# Designing a minibinder against a Corynebacterium cupin

A histidine in a loop of the target, a cupin from Corynebacterium, rests against two tyrosines of the starting binder. The rest of the site spreads over strands and neighboring loops, which this 93-residue minibinder meets mainly through its first helix.

Target sequence: MDNLDTKARDLLAKAINSAHGRAAKIIINEGHLRQTAIALAKGTETSEHNAPKCESVLVLMGEIAIGDAIVGEGEFFVPDADRRTVTANEHSVYLLTTVV

Starting binder sequence: QRELERRYNENEIQLLAMVFEFKFYEYVYDAAAAASGKPTAASLRNISRETIRAIYADASREILPQARPRNRERLRRMMFRIYRDFLREYIGN

Backbone model:
Amino acid sequence: MDNLDTKARDLLAKAINSAHGRAAKIIINEGHLRQTAIALAKGTETSEHNAPKCESVLVLMGEIAIGDAIVGEGEFFVPDADRRTVTANEHSVYLLTTVV
Amino acid sequence: QRELERRYNENEIQLLAMVFEFKFYEYVYDAAAAASGKPTAASLRNISRETIRAIYADASREILPQARPRNRERLRRMMFRIYRDFLREYIGN
Repeated sequence: MDNLDTKARDLLAKAINSAHGRAAKIIINEGHLRQTAIALAKGTETSEHNAPKCESVLVLMGEIAIGDAIVGEGEFFVPDADRRTVTANEHSVYLLTTVV
Repeated sequence: QRELERRYNENEIQLLAMVFEFKFYEYVYDAAAAASGKPTAASLRNISRETIRAIYADASREILPQARPRNRERLRRMMFRIYRDFLREYIGN
């Protein structure tokens, strides 16, 4: 049994201390299910070109923008299109759920 | 059914390419800034192309086995493209 809060805090610290403000770790890798934690330092955004399609985004810490949607701590977002760029309005960690 | 398999294969490749990109950048900047505190783009002057290529190889070796065998060749090509584009944008090729 893993502590998601601890993993999120560690990942965010890594992102804040990196030159690119980004860190990612796949934390669930079971069959077709992947859950990936992504940490972004405030003001950082993800690459649009290589972003996977995902089933949902759950914000564990902070606040992110996905297109016109603003998603804060404890909220989740189900993309209705292939939105790929995520921008961190605050230091943030979100959980990306992907079917592979 | 073929459409779903193609979509799922694409999702795996894109997810692992993203994770590779994050790790590759982390490792390169960590190597470049080993003596000086928080890494910056200017720190890349402290690191050779040979070291960057070794880091690419190490990160690739970590990520590639996580893909299903049928997706590995395409993932390998995407990871190499990320590495090549990094050299072009930040190293000046």

All structures and binding effects here are computed, and none is an experimental result. Each design is built from and compared with the template, the best design up to that point.

## 1. E21R

E21R is predicted to be neutral. The glutamate in binder helix 1 only grazes target R22, S47 and N50, whereas arginine lies against N50 and hydrogen-bonds to it. The added bond brings no clear gain, and the template keeps E21.

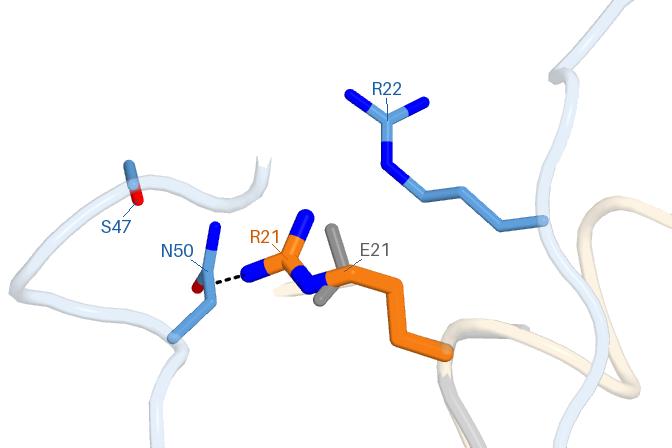
E21R with target R22, S47 and N50, showing the old side chain in gray, the new one in orange and target residues in blue. These views use one predicted model apiece and draw its polar contacts as dashes; the discussion ignores those that don't recur across predictions.

## 2. Y90L

Y90L is expected to make little difference. The tyrosine in helix 4 merely brushes target H20 and leucine makes no lasting contact, so there seems to be little to lose. Y90 stays.

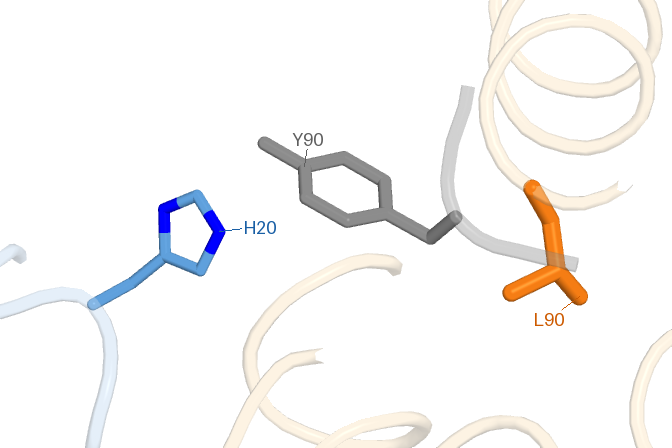
Y90L beside target H20.

## 3. K23H

K23H is computed to be favorable and enters the template. The lysine in helix 1 has no steady partner on the target, while histidine hydrogen-bonds to the backbone of target A24. Its shorter, less flexible side chain may hold a polar group in place more readily.

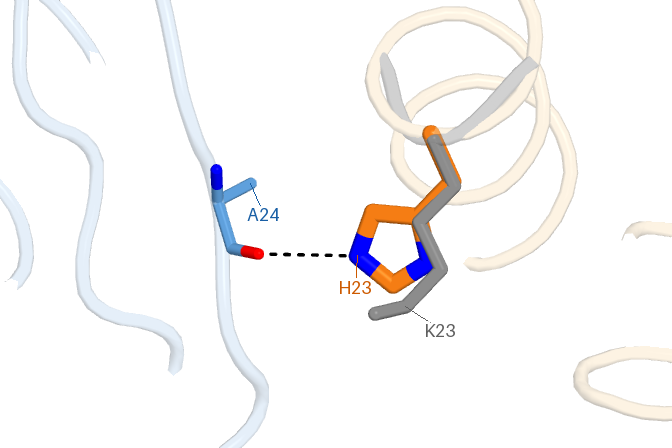
K23H beside target A24.

## 4. Q14H/F22D/H23W

Q14H/F22D/H23W is predicted to be strongly deleterious and is dropped. Binder F22 lies across target R22, A23 and A24. Aspartate there forms a salt bridge with R22 and hydrogen bonds to target H20 and the A24 backbone, while binder H14 adds a bond to the backbone of target N50.

However, W23 loses the bond that H23 makes to the target. That loss and the cost of stripping water from aspartate may outweigh the new polar contacts, though no single mutation can be blamed.

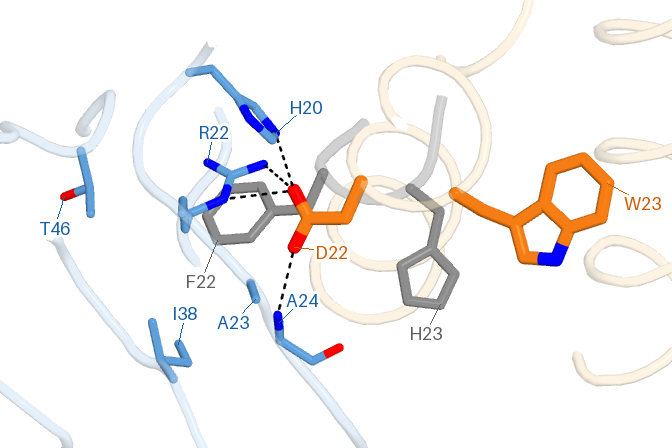
F22D and H23W with target residues including H20, R22, A23 and A24.

## 5. R7Q/Y8I/L15K

R7Q/Y8I/L15K is expected to hurt badly, so the template stands. There, binder R7 makes only glancing contact, Y8 rests on target V99 and V100, and L15 sits among target I26, R34, T36 and P52. The mutant cannot be placed reliably on the target, leaving its contacts unknown. Burying a lysine beside the positive R34 is one plausible cause.

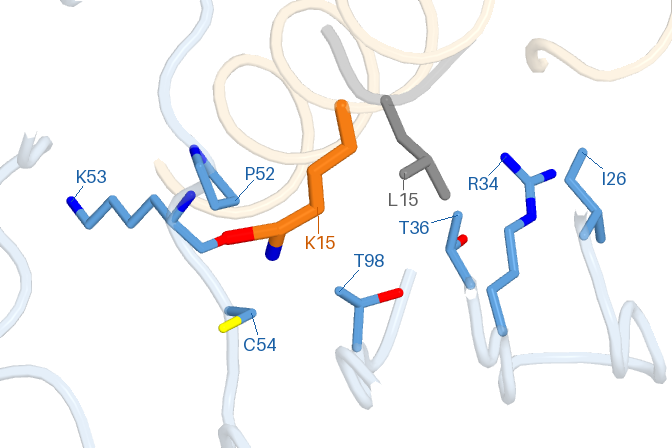
L15K with target residues including I26, R34, T36 and P52.

## 6. R7K/E12K

The pair R7K/E12K is computed to be highly unfavorable and is discarded. R7K conserves the charge at a marginal contact, whereas E12K reverses that of a residue that salt-bridges target R34 and touches target V100. No dependable bound structure emerges, so repulsion from R34 remains an inference.

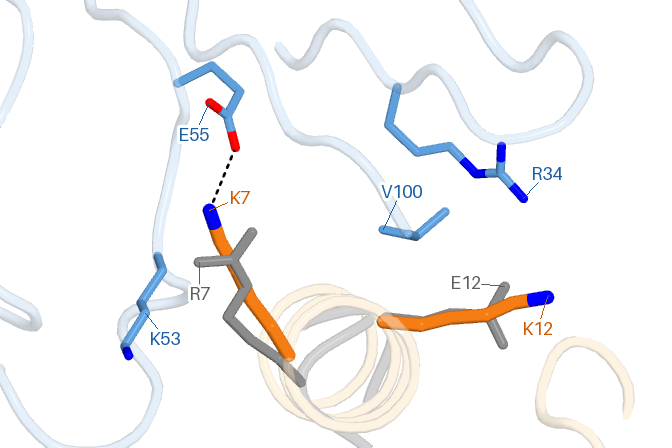
E12K and R7K with target R34, K53, E55 and V100.

## 7. Y8R/F22I

Y8R/F22I is predicted to be beneficial, and both mutations carry forward. R8 keeps the tyrosine's contacts with target V99 and V100 and adds packing and a hydrogen bond with target H32. Arginine may suit this mixed patch because it has a nonpolar stem and a polar tip.

I22 covers target R22, A23 and A24, as phenylalanine does. Elsewhere, binder N11 gains a bond to the backbone of target K53, and binder M18 trades target I38 for P52 and L96. Either mutation could account for the gain.

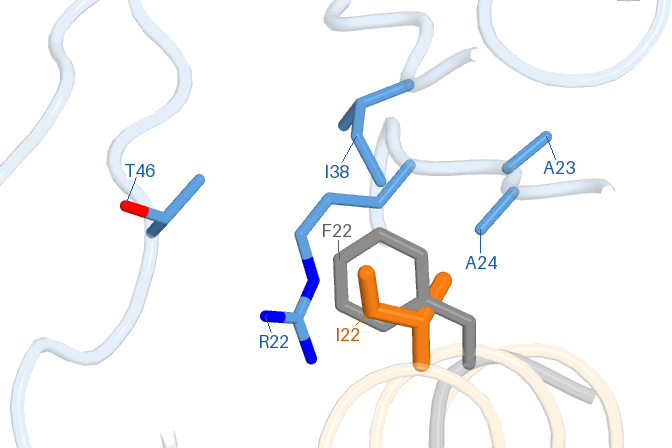
F22I with target R22, A23, A24, I38 and T46.

## 8. M18Q

M18Q is expected neither to help nor to hurt. Methionine in helix 1 touches target N50, P52 and L96, and glutamine keeps only N50. A new salt bridge from binder E21 to target R22 may offset the lost packing. The template retains M18.

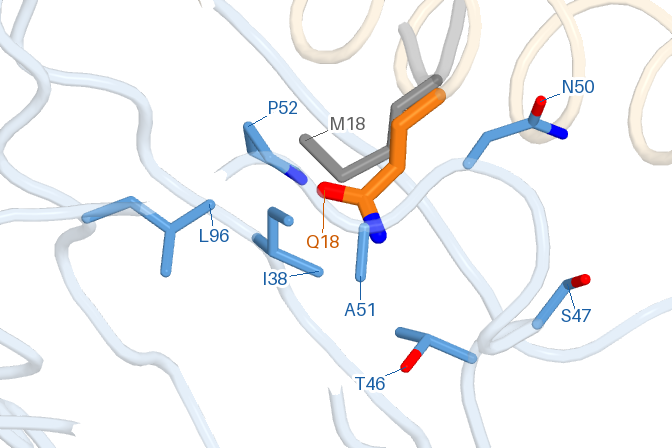
M18Q with target residues including N50, P52 and L96.

## 9. E26I/Y29E

Together, E26I/Y29E is computed to be unfavorable and is not kept. Isoleucine touches target K14 and A23 but cannot replace the glutamate's salt bridge to K14. At binder position 29, ring packing on target H20 gives way to hydrogen bonds with H20 and the target A19 backbone. Binder R8 also loses target H32. The missing charge pair may contribute, but its effect is not isolated.

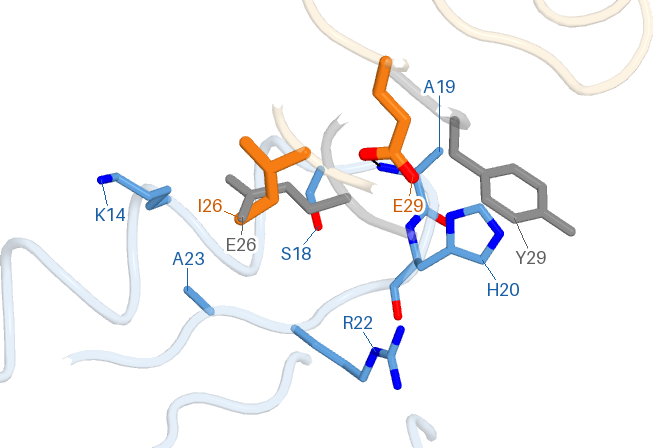
E26I and Y29E with target residues including K14, A19, H20 and A23.

## 10. N11Y/Q14W/Y25Q

N11Y/Q14W/Y25Q is predicted to be severely deleterious, leaving the template unchanged. Binder N11 hydrogen-bonds to the backbone of target K53 and V99, while tyrosine only leans on target P52, C54 and T98. W14 keeps target A51 but loses P52, and Q25 bonds to target H20 and R22. The binder shifts on the target, perhaps to accommodate two bulky rings on neighboring helical turns.

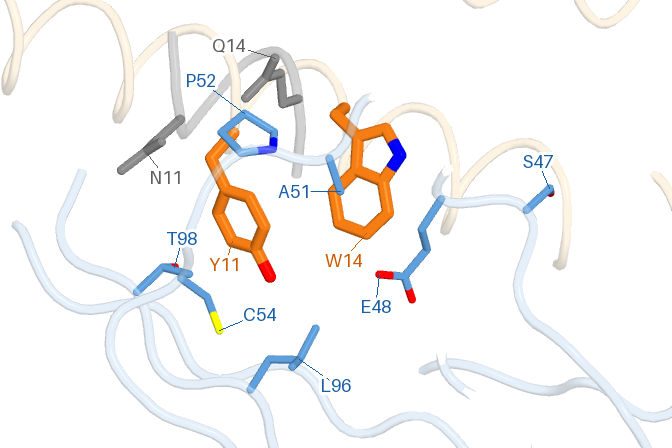
N11Y and Q14W with target residues including A51, P52, C54 and T98.

## 11. M18T/E26D

Shortening two side chains with M18T/E26D is expected to hurt greatly, and neither mutation is retained. Threonine reaches only target P52, giving up N50 and L96. Aspartate preserves the charge of binder E26 but loses its salt bridge to target K14, probably because it is one carbon shorter. Binder R8, N11 and D30 also lose hydrogen bonds.

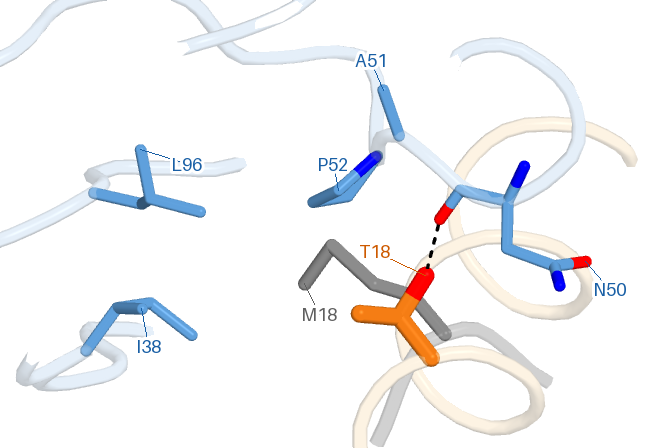
M18T with target residues including N50, P52 and L96.

## 12. E12I/Q14M

E12I/Q14M is computed to be unfavorable and is set aside. Isoleucine still touches target V100 but forfeits the salt bridge to target R34, and binder R68 loses its bond to the backbone of target G31. M14 adds target N50 to the existing A51 and P52 contacts, which apparently does not compensate.

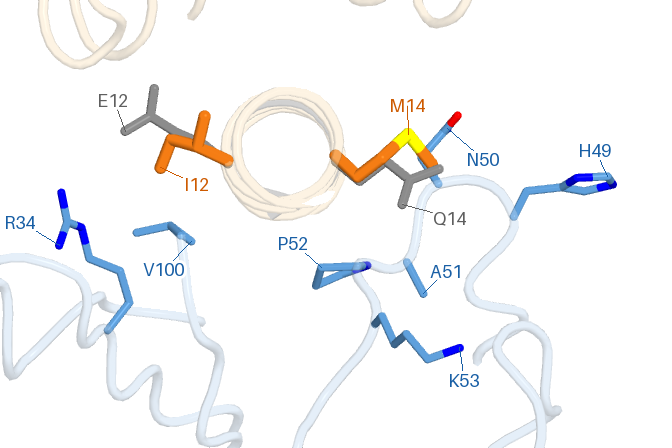
Q14M and E12I with target residues including R34, N50, P52 and V100.

## 13. A42I

In helix 2, A42I is predicted to be neutral. Alanine scarcely reaches target A19, and the larger isoleucine finds no consistent contact. The template keeps A42.

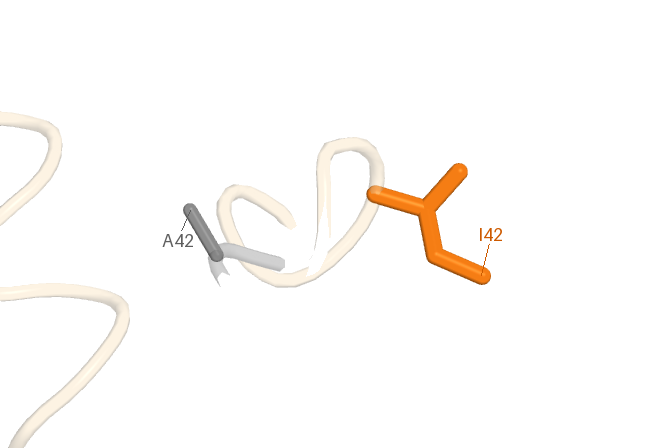
A42I, with the old binder laid onto the new pose and no target residue close enough to draw.

## 14. Q14A/I47L/Q66Y

Q14A/I47L/Q66Y is expected to help, and this design becomes the template. In helix 3, Q66 only skims target I26, whereas tyrosine settles against target I26 and N29. A14 keeps target P52 while releasing A51, and binder loop position 47 has no steady target contact before or after. The added aromatic packing is a plausible source of the gain, but the mutations are only tested together.

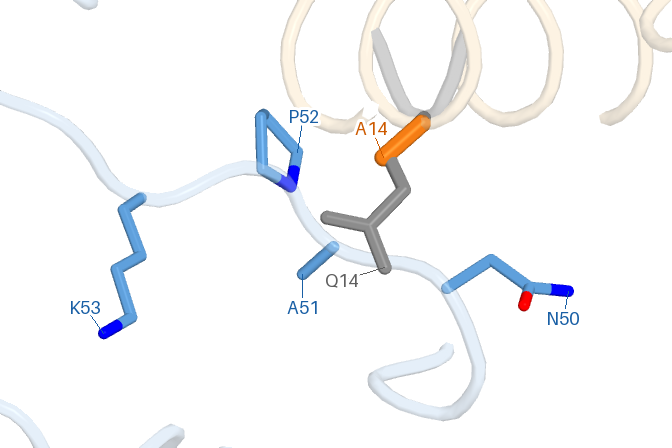
Q14A with target N50, A51, P52 and K53.

## 15. A17G

The effect of A17G is computed to be negligible. Neither residue holds a contact with the target, and glycine's tendency to loosen a helix carries no evident penalty here. A17 remains.

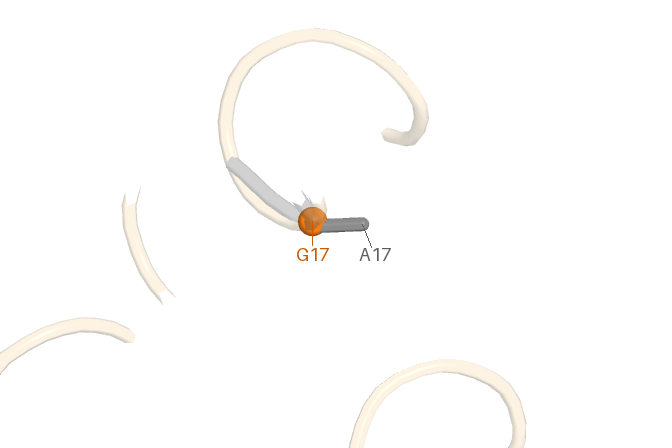
A17G, with no target residue close enough to draw.

## 16. N11A

N11A is predicted to be deleterious, so asparagine stays. Its amide hydrogen-bonds to the backbone of target K53 and V99, and it also packs against target P52 and K53. Alanine makes only faint contact with these residues. As a single mutation, this gives direct support for N11's contribution, probably through those bonds.

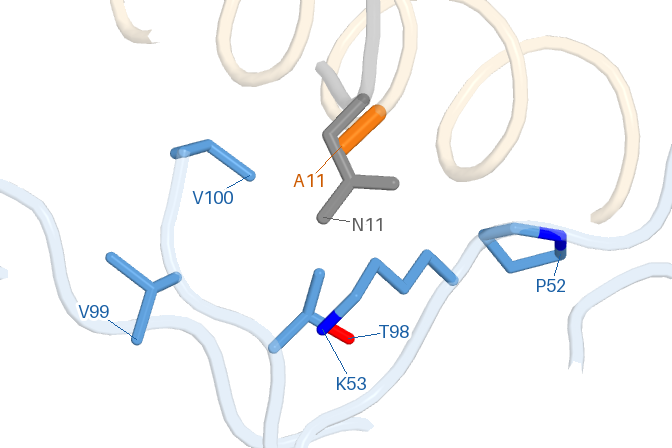
N11A with target P52, K53, T98, V99 and V100.

## 17. R77E

The charge reversal R77E is expected to have little effect and is not adopted. This helix 4 position makes no sustained target contact with either side chain, which probably explains its tolerance.

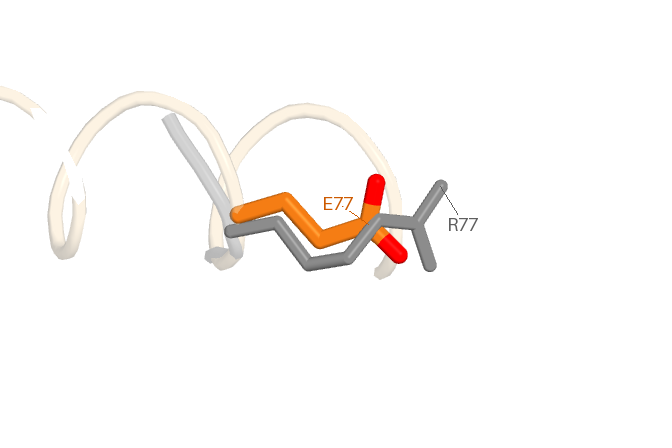
R77E, with no target residue near enough to show.

## 18. E26D/S36T/P39K

E26D/S36T/P39K is computed to be very unfavorable and is dropped. D26 again loses the salt bridge to target K14, making a backbone hydrogen bond to target H20 instead. Binder position 36 has no steady contact either way. K39 keeps the proline's contact with target A19 and adds a bond to the backbone of target N17. Both designs containing E26D fare much worse, suggesting that glutamate's reach matters, although neither tests it alone.

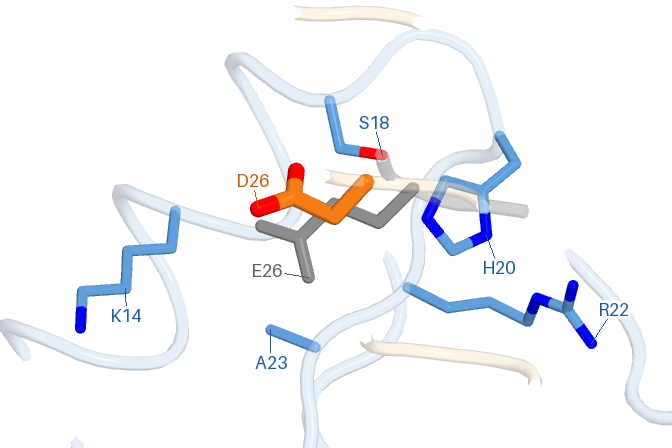
E26D with target K14, S18, H20, R22 and A23.

## The resulting binder

The best overall is design 14, which carries Y8R/Q14A/F22I/K23H/I47L/Q66Y and is predicted to be far better than the starting binder.

Final sequence: QRELERRRNENEIALLAMVFEIHFYEYVYDAAAAASGKPTAASLRNLSRETIRAIYADASREILPYARPRNRERLRRMMFRIYRDFLREYIGN

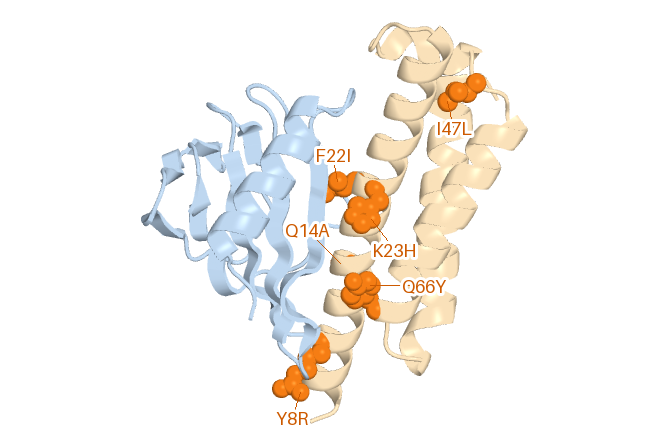
The final complex, with the target in pale blue, the binder in pale orange and side chains that differ from the start as orange spheres.

## What this target wants

The predictions favor a first helix with well-placed polar anchors: asparagine at binder position 11 for the target K53 and V99 backbone, histidine at 23 for the target A24 backbone, and glutamates at 12 and 26 for target R34 and K14. Single mutations support the first two, while the case for the glutamates rests on combined mutations.

Between these anchors, the favored design places nonpolar L15 and I22 against the target's strands, with binder position 18 accepting methionine or glutamine. Binder Y25 and Y29 meet target H20. Arginine at binder position 8, alanine at 14 and tyrosine at 66 each belong to a favorable combination.

The predictions argue against replacing binder N11, removing either anchoring glutamate's charge or shortening E26. Combinations that put a charge at binder position 15 or 22, or large rings at both 11 and 14, also fare poorly. The mutations tried at binder positions 17, 21, 42, 77 and 90 change little, and an extra hydrogen bond does not by itself ensure better predicted binding.